# Side-chain edits in a nanobody designed against an IrrE N-terminal-like protein

Target, an IrrE N-terminal-like domain-containing protein from Gamaleyavirus: MKLNTSPYPVQLEVVHDWSTFSKKYKKAKGIEPEDGSKGITSLLPNGSVLIYAKDNDPITLVHELNHFCIYTFGLIGLPINDESSEAYCYYMDSLLNQVLKYEP

Starting nanobody (VHH): QVQLVESGGGLVRPGGSLRLSCAASGSTVSDYFMGWYRQAPGKQRELVARIFSDGNTLYADSVKGRFTISRDNAKNAVYLQMNSLKPEDTAVYYCNAIDTELPLLQYWGQGTQVTVSS

Predicted structure:
């Protein structure tokens, strides 16, 4: 699932099964990922991010999306501090809304 | 651990050009996301340009079409070509390296001053 990462120019894809994750990871990095984790956030050579969240587990998703937000702020030069905390929280909200969205 | 040294800053008139260089040692630049930041007096440091390890690039909107980031793996160096310079480009320019596996690990140069003034 590719997420909308506006306003920041860092692309994000979330996958829920290991076979799909390992294939995409190997294609991008040229090596096998380390197996055994419920979740992985991987920063790819093109600056995009690939998340593995086993079976779409909500706690794992929250954990990995926080890694993505931290990496994104670092890549764009936005510090993480009291002045930026609301931007961080709203950005996390926007990502969570996309992964938790239900069809009416 | 990578060490970064900037050079090529100076005084230039509006509309002029400068080329900044960032020499790296201790590690290979292609193993990092390399970038240029700038900080004007009284302002926060801002990203100017980033080059990813696959060669893809990212620019701040204020410099798109005027600045070009490039990498020379043989010289272990990163460059910022700055054309059509404006007074608002006046700042200290910093080279930056982000570890691709541990992206909170960032390395910084000491900076080089660019002054655009008539």
């Amino acid at each position: 699932m590719k997420l909308n990462t506006s306003p920041y120019p860092v692309q994000l894809e979330v996958v829920h099964d290991w076979s799909t994750f390992s294939k995409k990871y190997k294609k991008a990095k040229g090596i096998e990922p380390e197996d055994g984790s419920k979740g992985i956030t991987s920063l790819l050579p093109n600056g995009s991010v690939l998340i593995y969240a086993k079976d779409n587990d909500p706690i794992t998703l929250v954990h990995e999306l926080n890694h993505f937000c931290i990496y994104t702020f670092g890549l764009i030069g936005l510090p993480i501090n009291d002045e930026s905390s609301e931007a961080y929280c709203y950005y996390m909200d926007s990502l969570l809304n996309q992964v938790l969205k239900y069809e009416p | 651990q990578v060490q970064l040294v900037e050079s090529g800053g100076g005084l230039v008139r509006p509309g002029g050009s400068l080329r900044l260089s960032c020499a790296a040692s201790g590690s290979t630049v292609s193993d990092y996301f390399m970038g240029w930041y700038r900080q004007a007096p009284g302002k926060q440091r801002e990203l100017v340009a980033r080059i990813f390890s696959d060669g893809n690039t990212l620019y701040a909107d204020s410099v798109k079409g005027r600045f070009t980031i490039s990498r020379d793996n043989a010289k272990n160096a990163v460059y910022l070509q700055m054309n059509s310079l404006k007074p608002e480009d006046t700042a200290v320019y910093y080279c930056n390296a982000i570890d691709t596996e541990l992206p909170l690990l960032q390395y910084w140069g000491q900076g080089t001053q660019v002054t655009v003034s008539s």

The site comprises target strand residues T41, L43, L44 and G47, loop residues P9, P45, N46 and G77, and helical residues including K29, H67, I70, Y71, G74, L75 and I76. The binder meets it with all three CDRs and with framework residues Y37 and L47. Numbering is sequential along each chain, not by an antibody scheme.

All structures and binding effects here are computed and await experimental testing. Each mutant is built from and compared with the parent sequence, the best design up to that point.

## E101Y and P103F

The predicted effect of E101Y with P103F is that binding stays about the same. In CDR3, position 101 gives up its salt bridge to target K29, while position 103 moves from target L43 and Y71 to H67. The salt bridge may be dispensable, or the phenylalanine may compensate. The parent is retained.

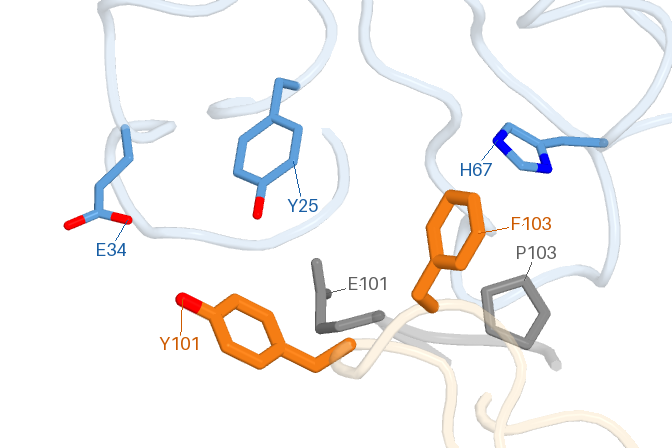
E101Y and P103F near target Y25, E34 and H67, with the old binder overlaid on the new pose (old side chains gray, new orange, target blue). In every panel, a dashed line is a polar contact in that particular model; the text counts only contacts that most of the models share.

## F52K and S53T

Calculations indicate that F52K with S53T disfavors complex formation. In the parent's CDR2, F52 rests against target N46 and G47, and S53 hydrogen-bonds to the P45 backbone. The mutant cannot be placed reliably, though a flexible, charged lysine is plausibly a poor substitute for a flat ring.

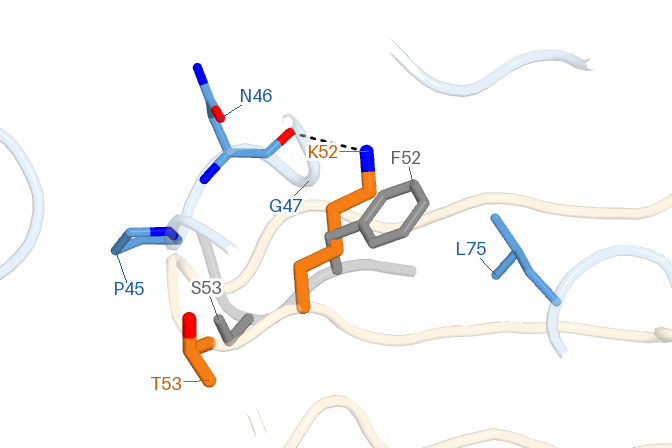
F52K and S53T with target P45, N46, G47 and L75.

## S53D and P103I

The predicted result of S53D with P103I is a large setback. No dependable binding mode emerges to replace the contacts of S53 with target P45 and of P103 with L43 and Y71. Aspartate cannot donate a side-chain hydrogen bond as serine does, but either edit could be responsible.

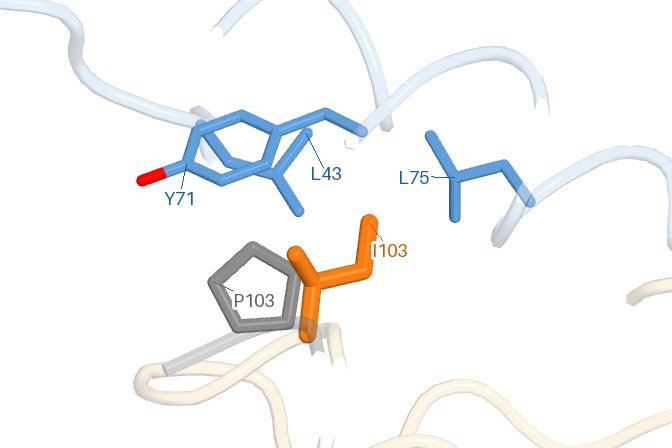
P103I with target L43, Y71 and L75.

## D54S

Once D54S is in the sequence, affinity is expected to be essentially unchanged. Serine preserves this CDR2 position's main-chain hydrogen bond to target P45 and its packing against P45 and N46, and adds a bond to the P45 backbone. The negative charge appears unnecessary, but the edit is not adopted.

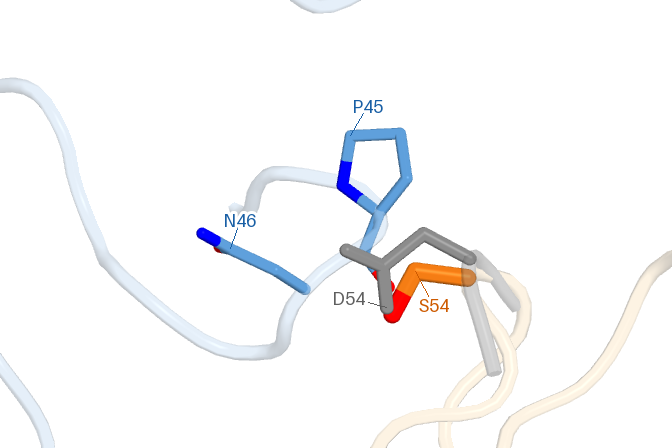
D54S with target P45 and N46.

## F33W and L104M

F33W with L104M is expected to weaken binding. In CDR1, tryptophan keeps the contacts of F33 with target L43 and G47, reaches Y71 and hydrogen-bonds to the L44 backbone. In CDR3, position 104 shifts from target I70 to L43 and H67. Binder Y37 and I98 lose their packing against G77 and L75, respectively, so the new contacts may come at the expense of the surrounding fit.

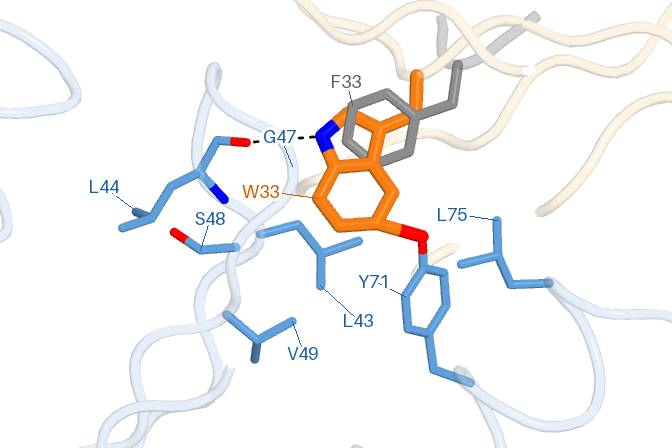
F33W with target L43, L44, G47, Y71 and L75.

## F33D and S53D

By calculation, F33D with S53D strongly disfavors the complex, and the pose becomes uncertain. The pair removes a ring from target L43 and G47 and a hydroxyl from beside P45. Burying carboxylates against nonpolar groups and backbone carbonyls would be costly, although the two effects cannot be separated.

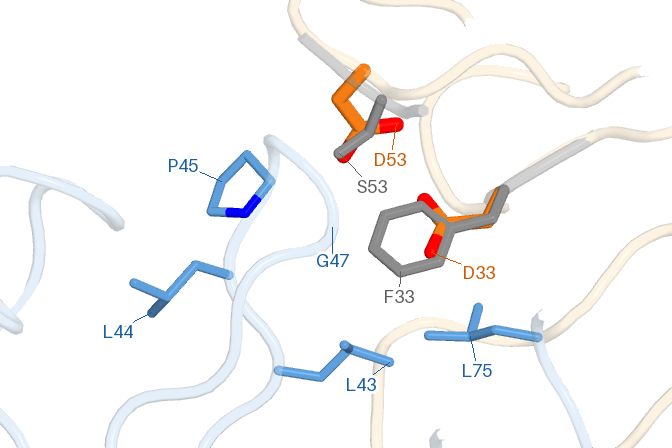
F33D and S53D overlaid on the parent's pose, with target L43, L44, P45, G47 and L75.

## F52W and T100D

For F52W with T100D, the prediction is a major setback, with no trustworthy pose. Tryptophan may be too bulky for the place F52 occupies against target N46 and G47. Alternatively, aspartate may be unwelcome where CDR3 residue T100 grazes the hydrophobic target L43.

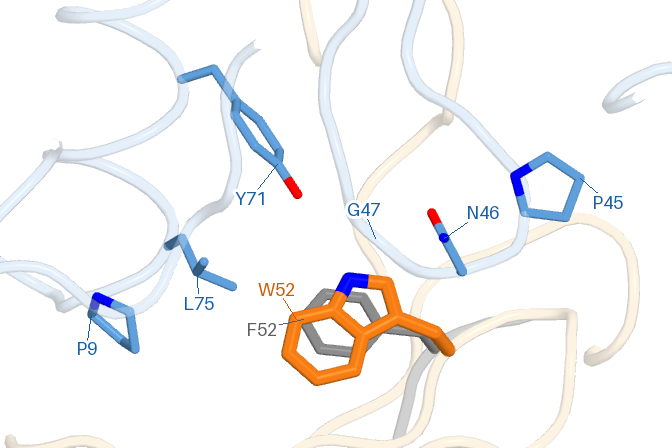
F52W with target P45, N46, G47 and L75.

## I98Y

With I98Y in place, predicted affinity is about the same. The CDR3 isoleucine contacts target L75, whereas tyrosine also reaches L43 and G74 and hydrogen-bonds to the Y71 backbone. Binder S53 meanwhile loses a hydrogen bond to P45. The broader contact brings no evident net gain, and the parent stands.

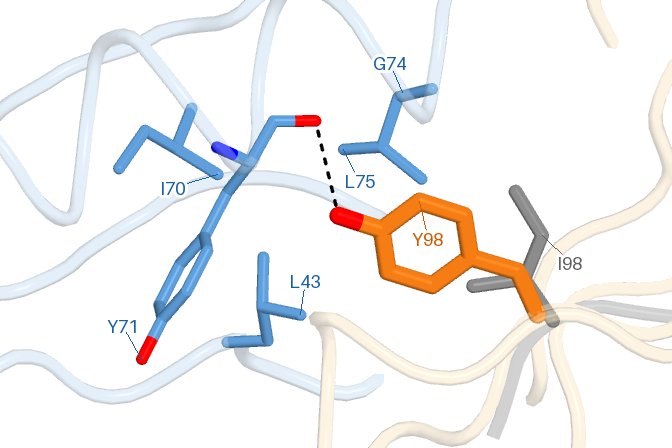
I98Y with target L43, Y71, G74 and L75.

## T100P

The predicted effect of T100P is stronger binding. Threonine only brushes target L43, whereas proline settles against it and may also stiffen CDR3. Nearby, binder L104 moves from target I70 to Y71, and I98 eases away from L75. This mutant becomes the parent sequence.

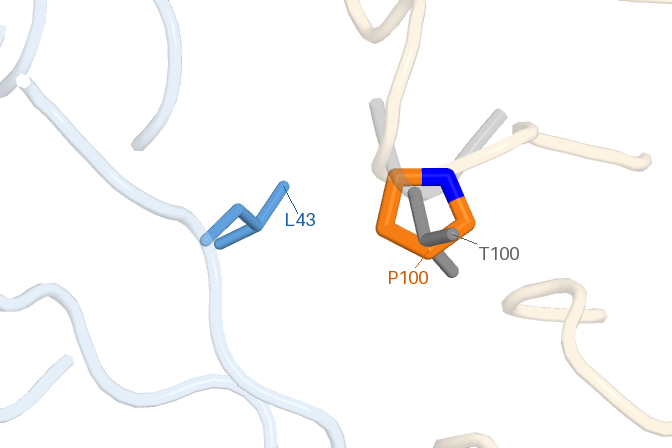
T100P with target L43.

## S53T

Calculations indicate that S53T is neutral toward complex formation. Threonine retains a hydroxyl and the hydrogen bonds to the target P45 backbone. Its tolerance here points to F52K as the likelier liability in the earlier pair. The parent keeps serine.

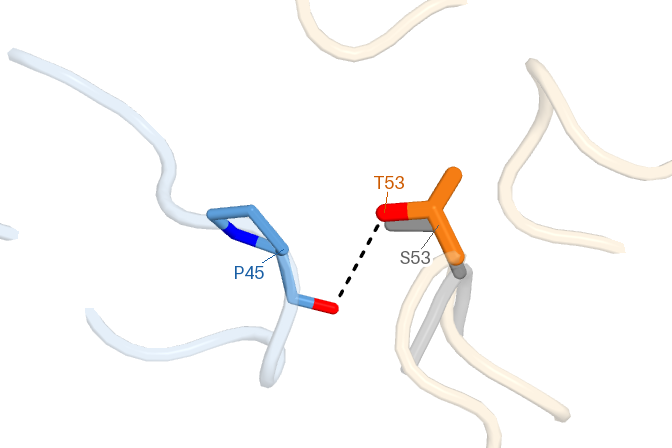
S53T with target P45.

## F33Y and F52V

F33Y with F52V amounts to a predicted setback. Tyrosine still contacts target L43, G47 and L75, and gains hydrogen bonds to the L44 and G47 backbone while losing contact with P45. Valine, like F52, touches N46 and G47. Its smaller surface or the cost of burying the tyrosine hydroxyl may outweigh the new bonds.

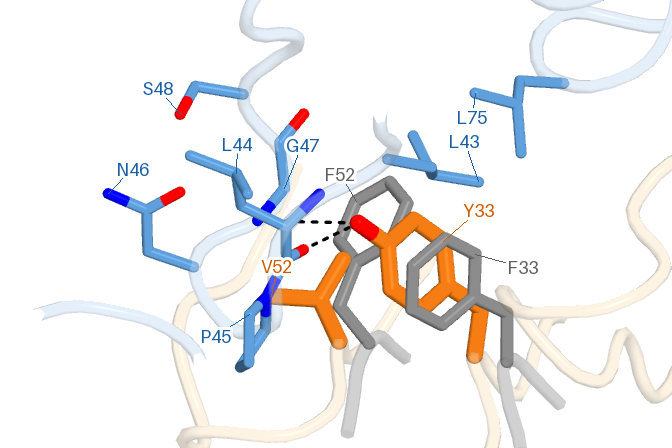
F33Y and F52V with target L43, L44, P45, N46, G47 and L75.

## L58A and L104F

Once L58A and L104F are introduced, affinity is expected to be much lower. Alanine in CDR2 no longer reaches target P9, and binder N56 loses its hydrogen bond to the N46 backbone. Position 104 spreads from target Y71 to H67 and I70 as well. Losing the P9 contact is a plausible cause, but strain from the larger ring is not excluded.

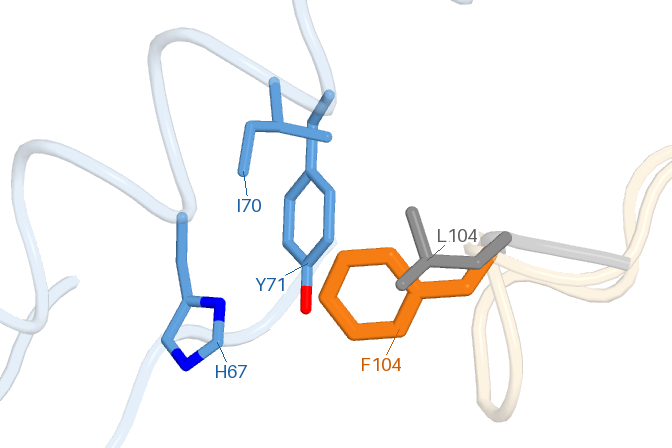
L104F with target H67, I70 and Y71.

## F33L

F33L is predicted to make binding far weaker. In this parent, F33 lies against target L43, P45, G47 and L75, while leucine only skims the last three. Binder D54 and N56 also lose hydrogen bonds to the P45–N46 loop. Hydrophobicity alone seems insufficient, and the phenyl ring probably helps seat CDR2.

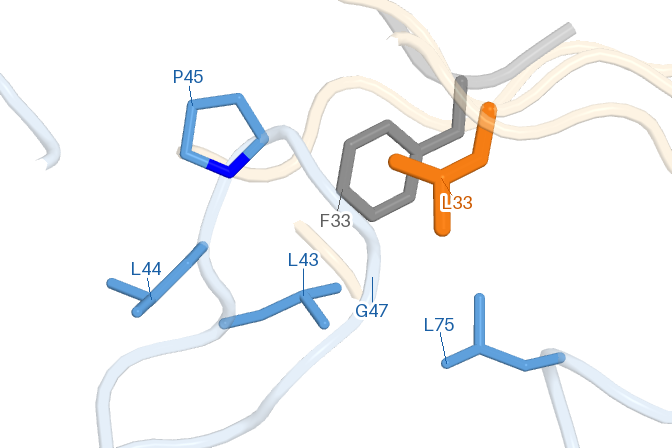
F33L with target L43, L44, P45, G47 and L75.

## F52S

In the calculations, F52S disfavors complex formation. Serine keeps contact with target N46 and hydrogen-bonds to the P45 backbone, but leaves G47. Binder F33 loses contact with L75, and binder L47 with I76. A small polar group apparently cannot replace the ring's packing.

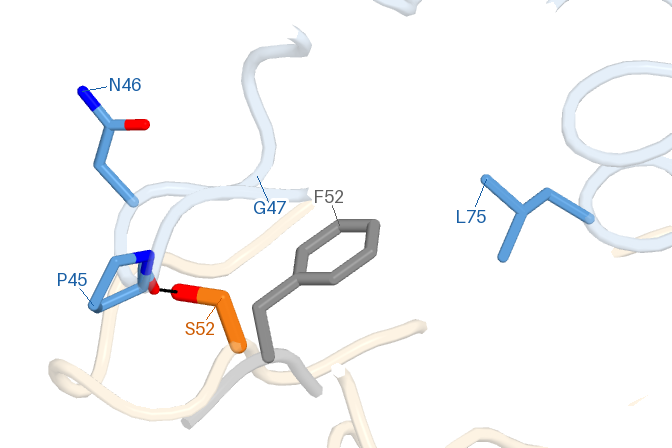
F52S with target P45, N46, G47 and L75.

## P100L and L104M

The computed outcome of P100L with L104M is a setback. Leucine makes only glancing contact with target L43 and P45, where proline sat firmly on L43, and position 104 shifts from Y71 to I70. This is consistent with a role for proline's compact ring, although L104M occurs in both this and an earlier unfavorable pair.

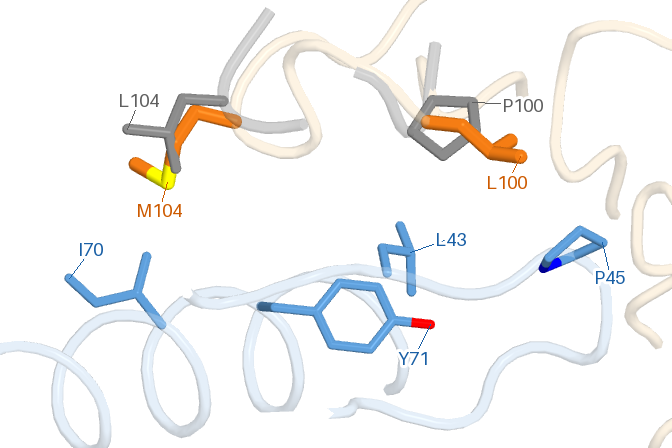
P100L and L104M with target L43, P45, I70 and Y71.

## N56T and P103L

With N56T and P103L in the sequence, predicted affinity is higher. In CDR2, position 56 trades a hydrogen bond to the target N46 backbone for packing against that residue. L103 keeps L43 and exchanges Y71 for T41 and H67, perhaps filling the space between strand and helix better. Binder Y37 gains a hydrogen bond to the L75 backbone as R50 loses one. Neither edit can be credited alone, and both are carried forward.

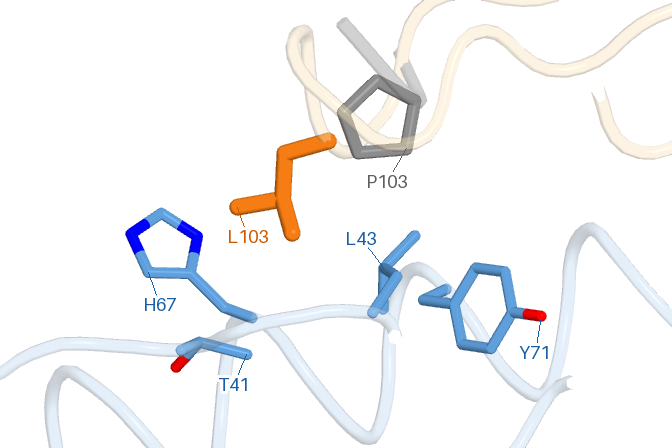
P103L with target T41, L43, H67 and Y71.

## R50H and Q106H

The expected effect of R50H with Q106H is tighter binding. In CDR2, histidine rests against target L75 as arginine did. In CDR3, H106 lies against G74, which glutamine only grazed, and binder F52 now also reaches L75. Compact rings may suit this uncharged helix surface better than long polar chains. Both edits enter the parent sequence, their individual contributions unresolved.

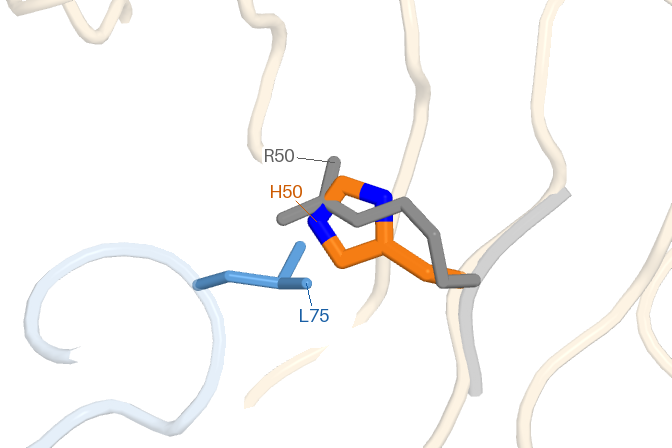
R50H with target L75.

## L58I and I98V

Calculations indicate that L58I with I98V disfavors the complex. Isoleucine at 58 maintains the contact with target P9 and adds L75. Valine at 98 loses the light contact that isoleucine made with Y71 and L75, which may leave a gap.

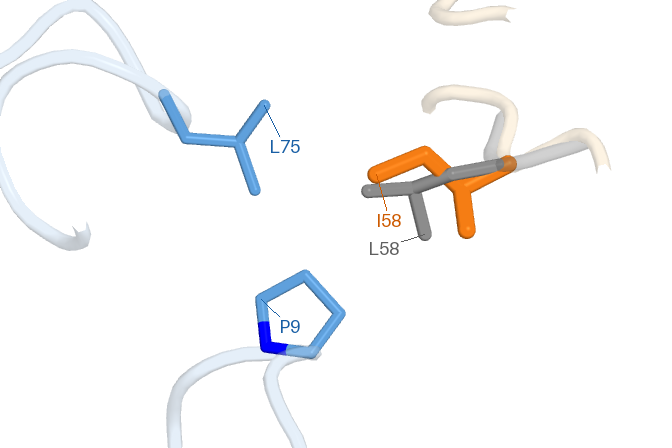
L58I with target P9 and L75.

## I98V

I98V alone is also a predicted setback. The shorter side chain again makes no persistent contact with the target, suggesting that even slight contact with Y71 and L75 matters. This edit could account for the preceding result, leaving the effect of L58I unknown.

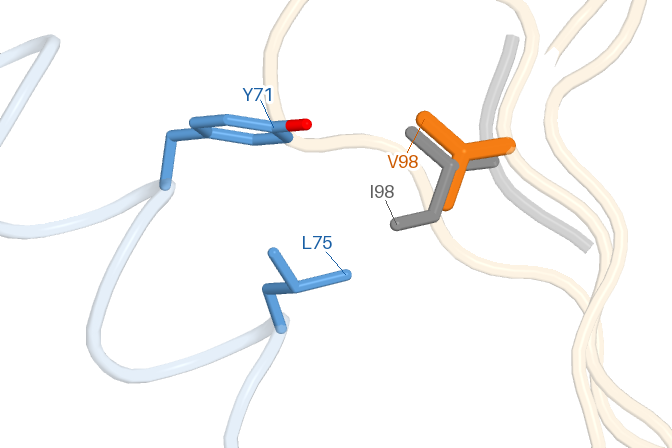
I98V with target Y71 and L75.

## Final design and interface preferences

The best design carries R50H, N56T, T100P, P103L and Q106H. It is predicted to bind far better than the starting nanobody, with a confidently modelled interface.

Final sequence: QVQLVESGGGLVRPGGSLRLSCAASGSTVSDYFMGWYRQAPGKQRELVAHIFSDGTTLYADSVKGRFTISRDNAKNAVYLQMNSLKPEDTAVYYCNAIDPELLLLHYWGQGTQVTVSS

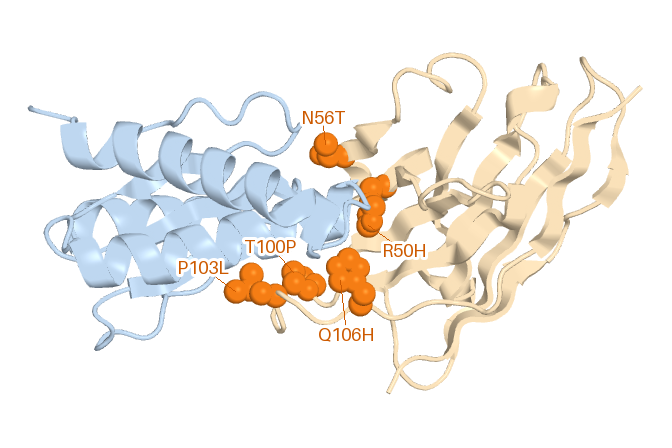
The final complex, with the target pale blue, the binder pale orange and side chains that differ from the start as orange spheres.

The predictions favor close, largely nonpolar packing over target L43, G47, Y71 and L75. Phenylalanine is preferred at binder positions 33 and 52: smaller replacements fare worse individually, and no pair containing a larger or charged replacement matches its parent. CDR2 meets the P45 backbone through hydrogen bonds, accepting serine or threonine at 53 and aspartate or serine at 54.

In CDR3, the predictions favor proline at 100 against target L43 and more reach than valine offers at 98, where isoleucine or tyrosine serves. L103 with T56, and H50 with H106, are supported as pairs. L58 against target P9 and L104 against I70 are reasonable to retain, while the E101–K29 salt bridge may be optional. Framework Y37 and L47 cover target L75–G77 but remain untested.

Aspartate at 33, 53 or 100 appears only in strongly disfavored pairs and is best avoided. So is trading a well-fitted side chain for extra hydrogen bonds, which repeatedly fail to improve predicted binding at this site.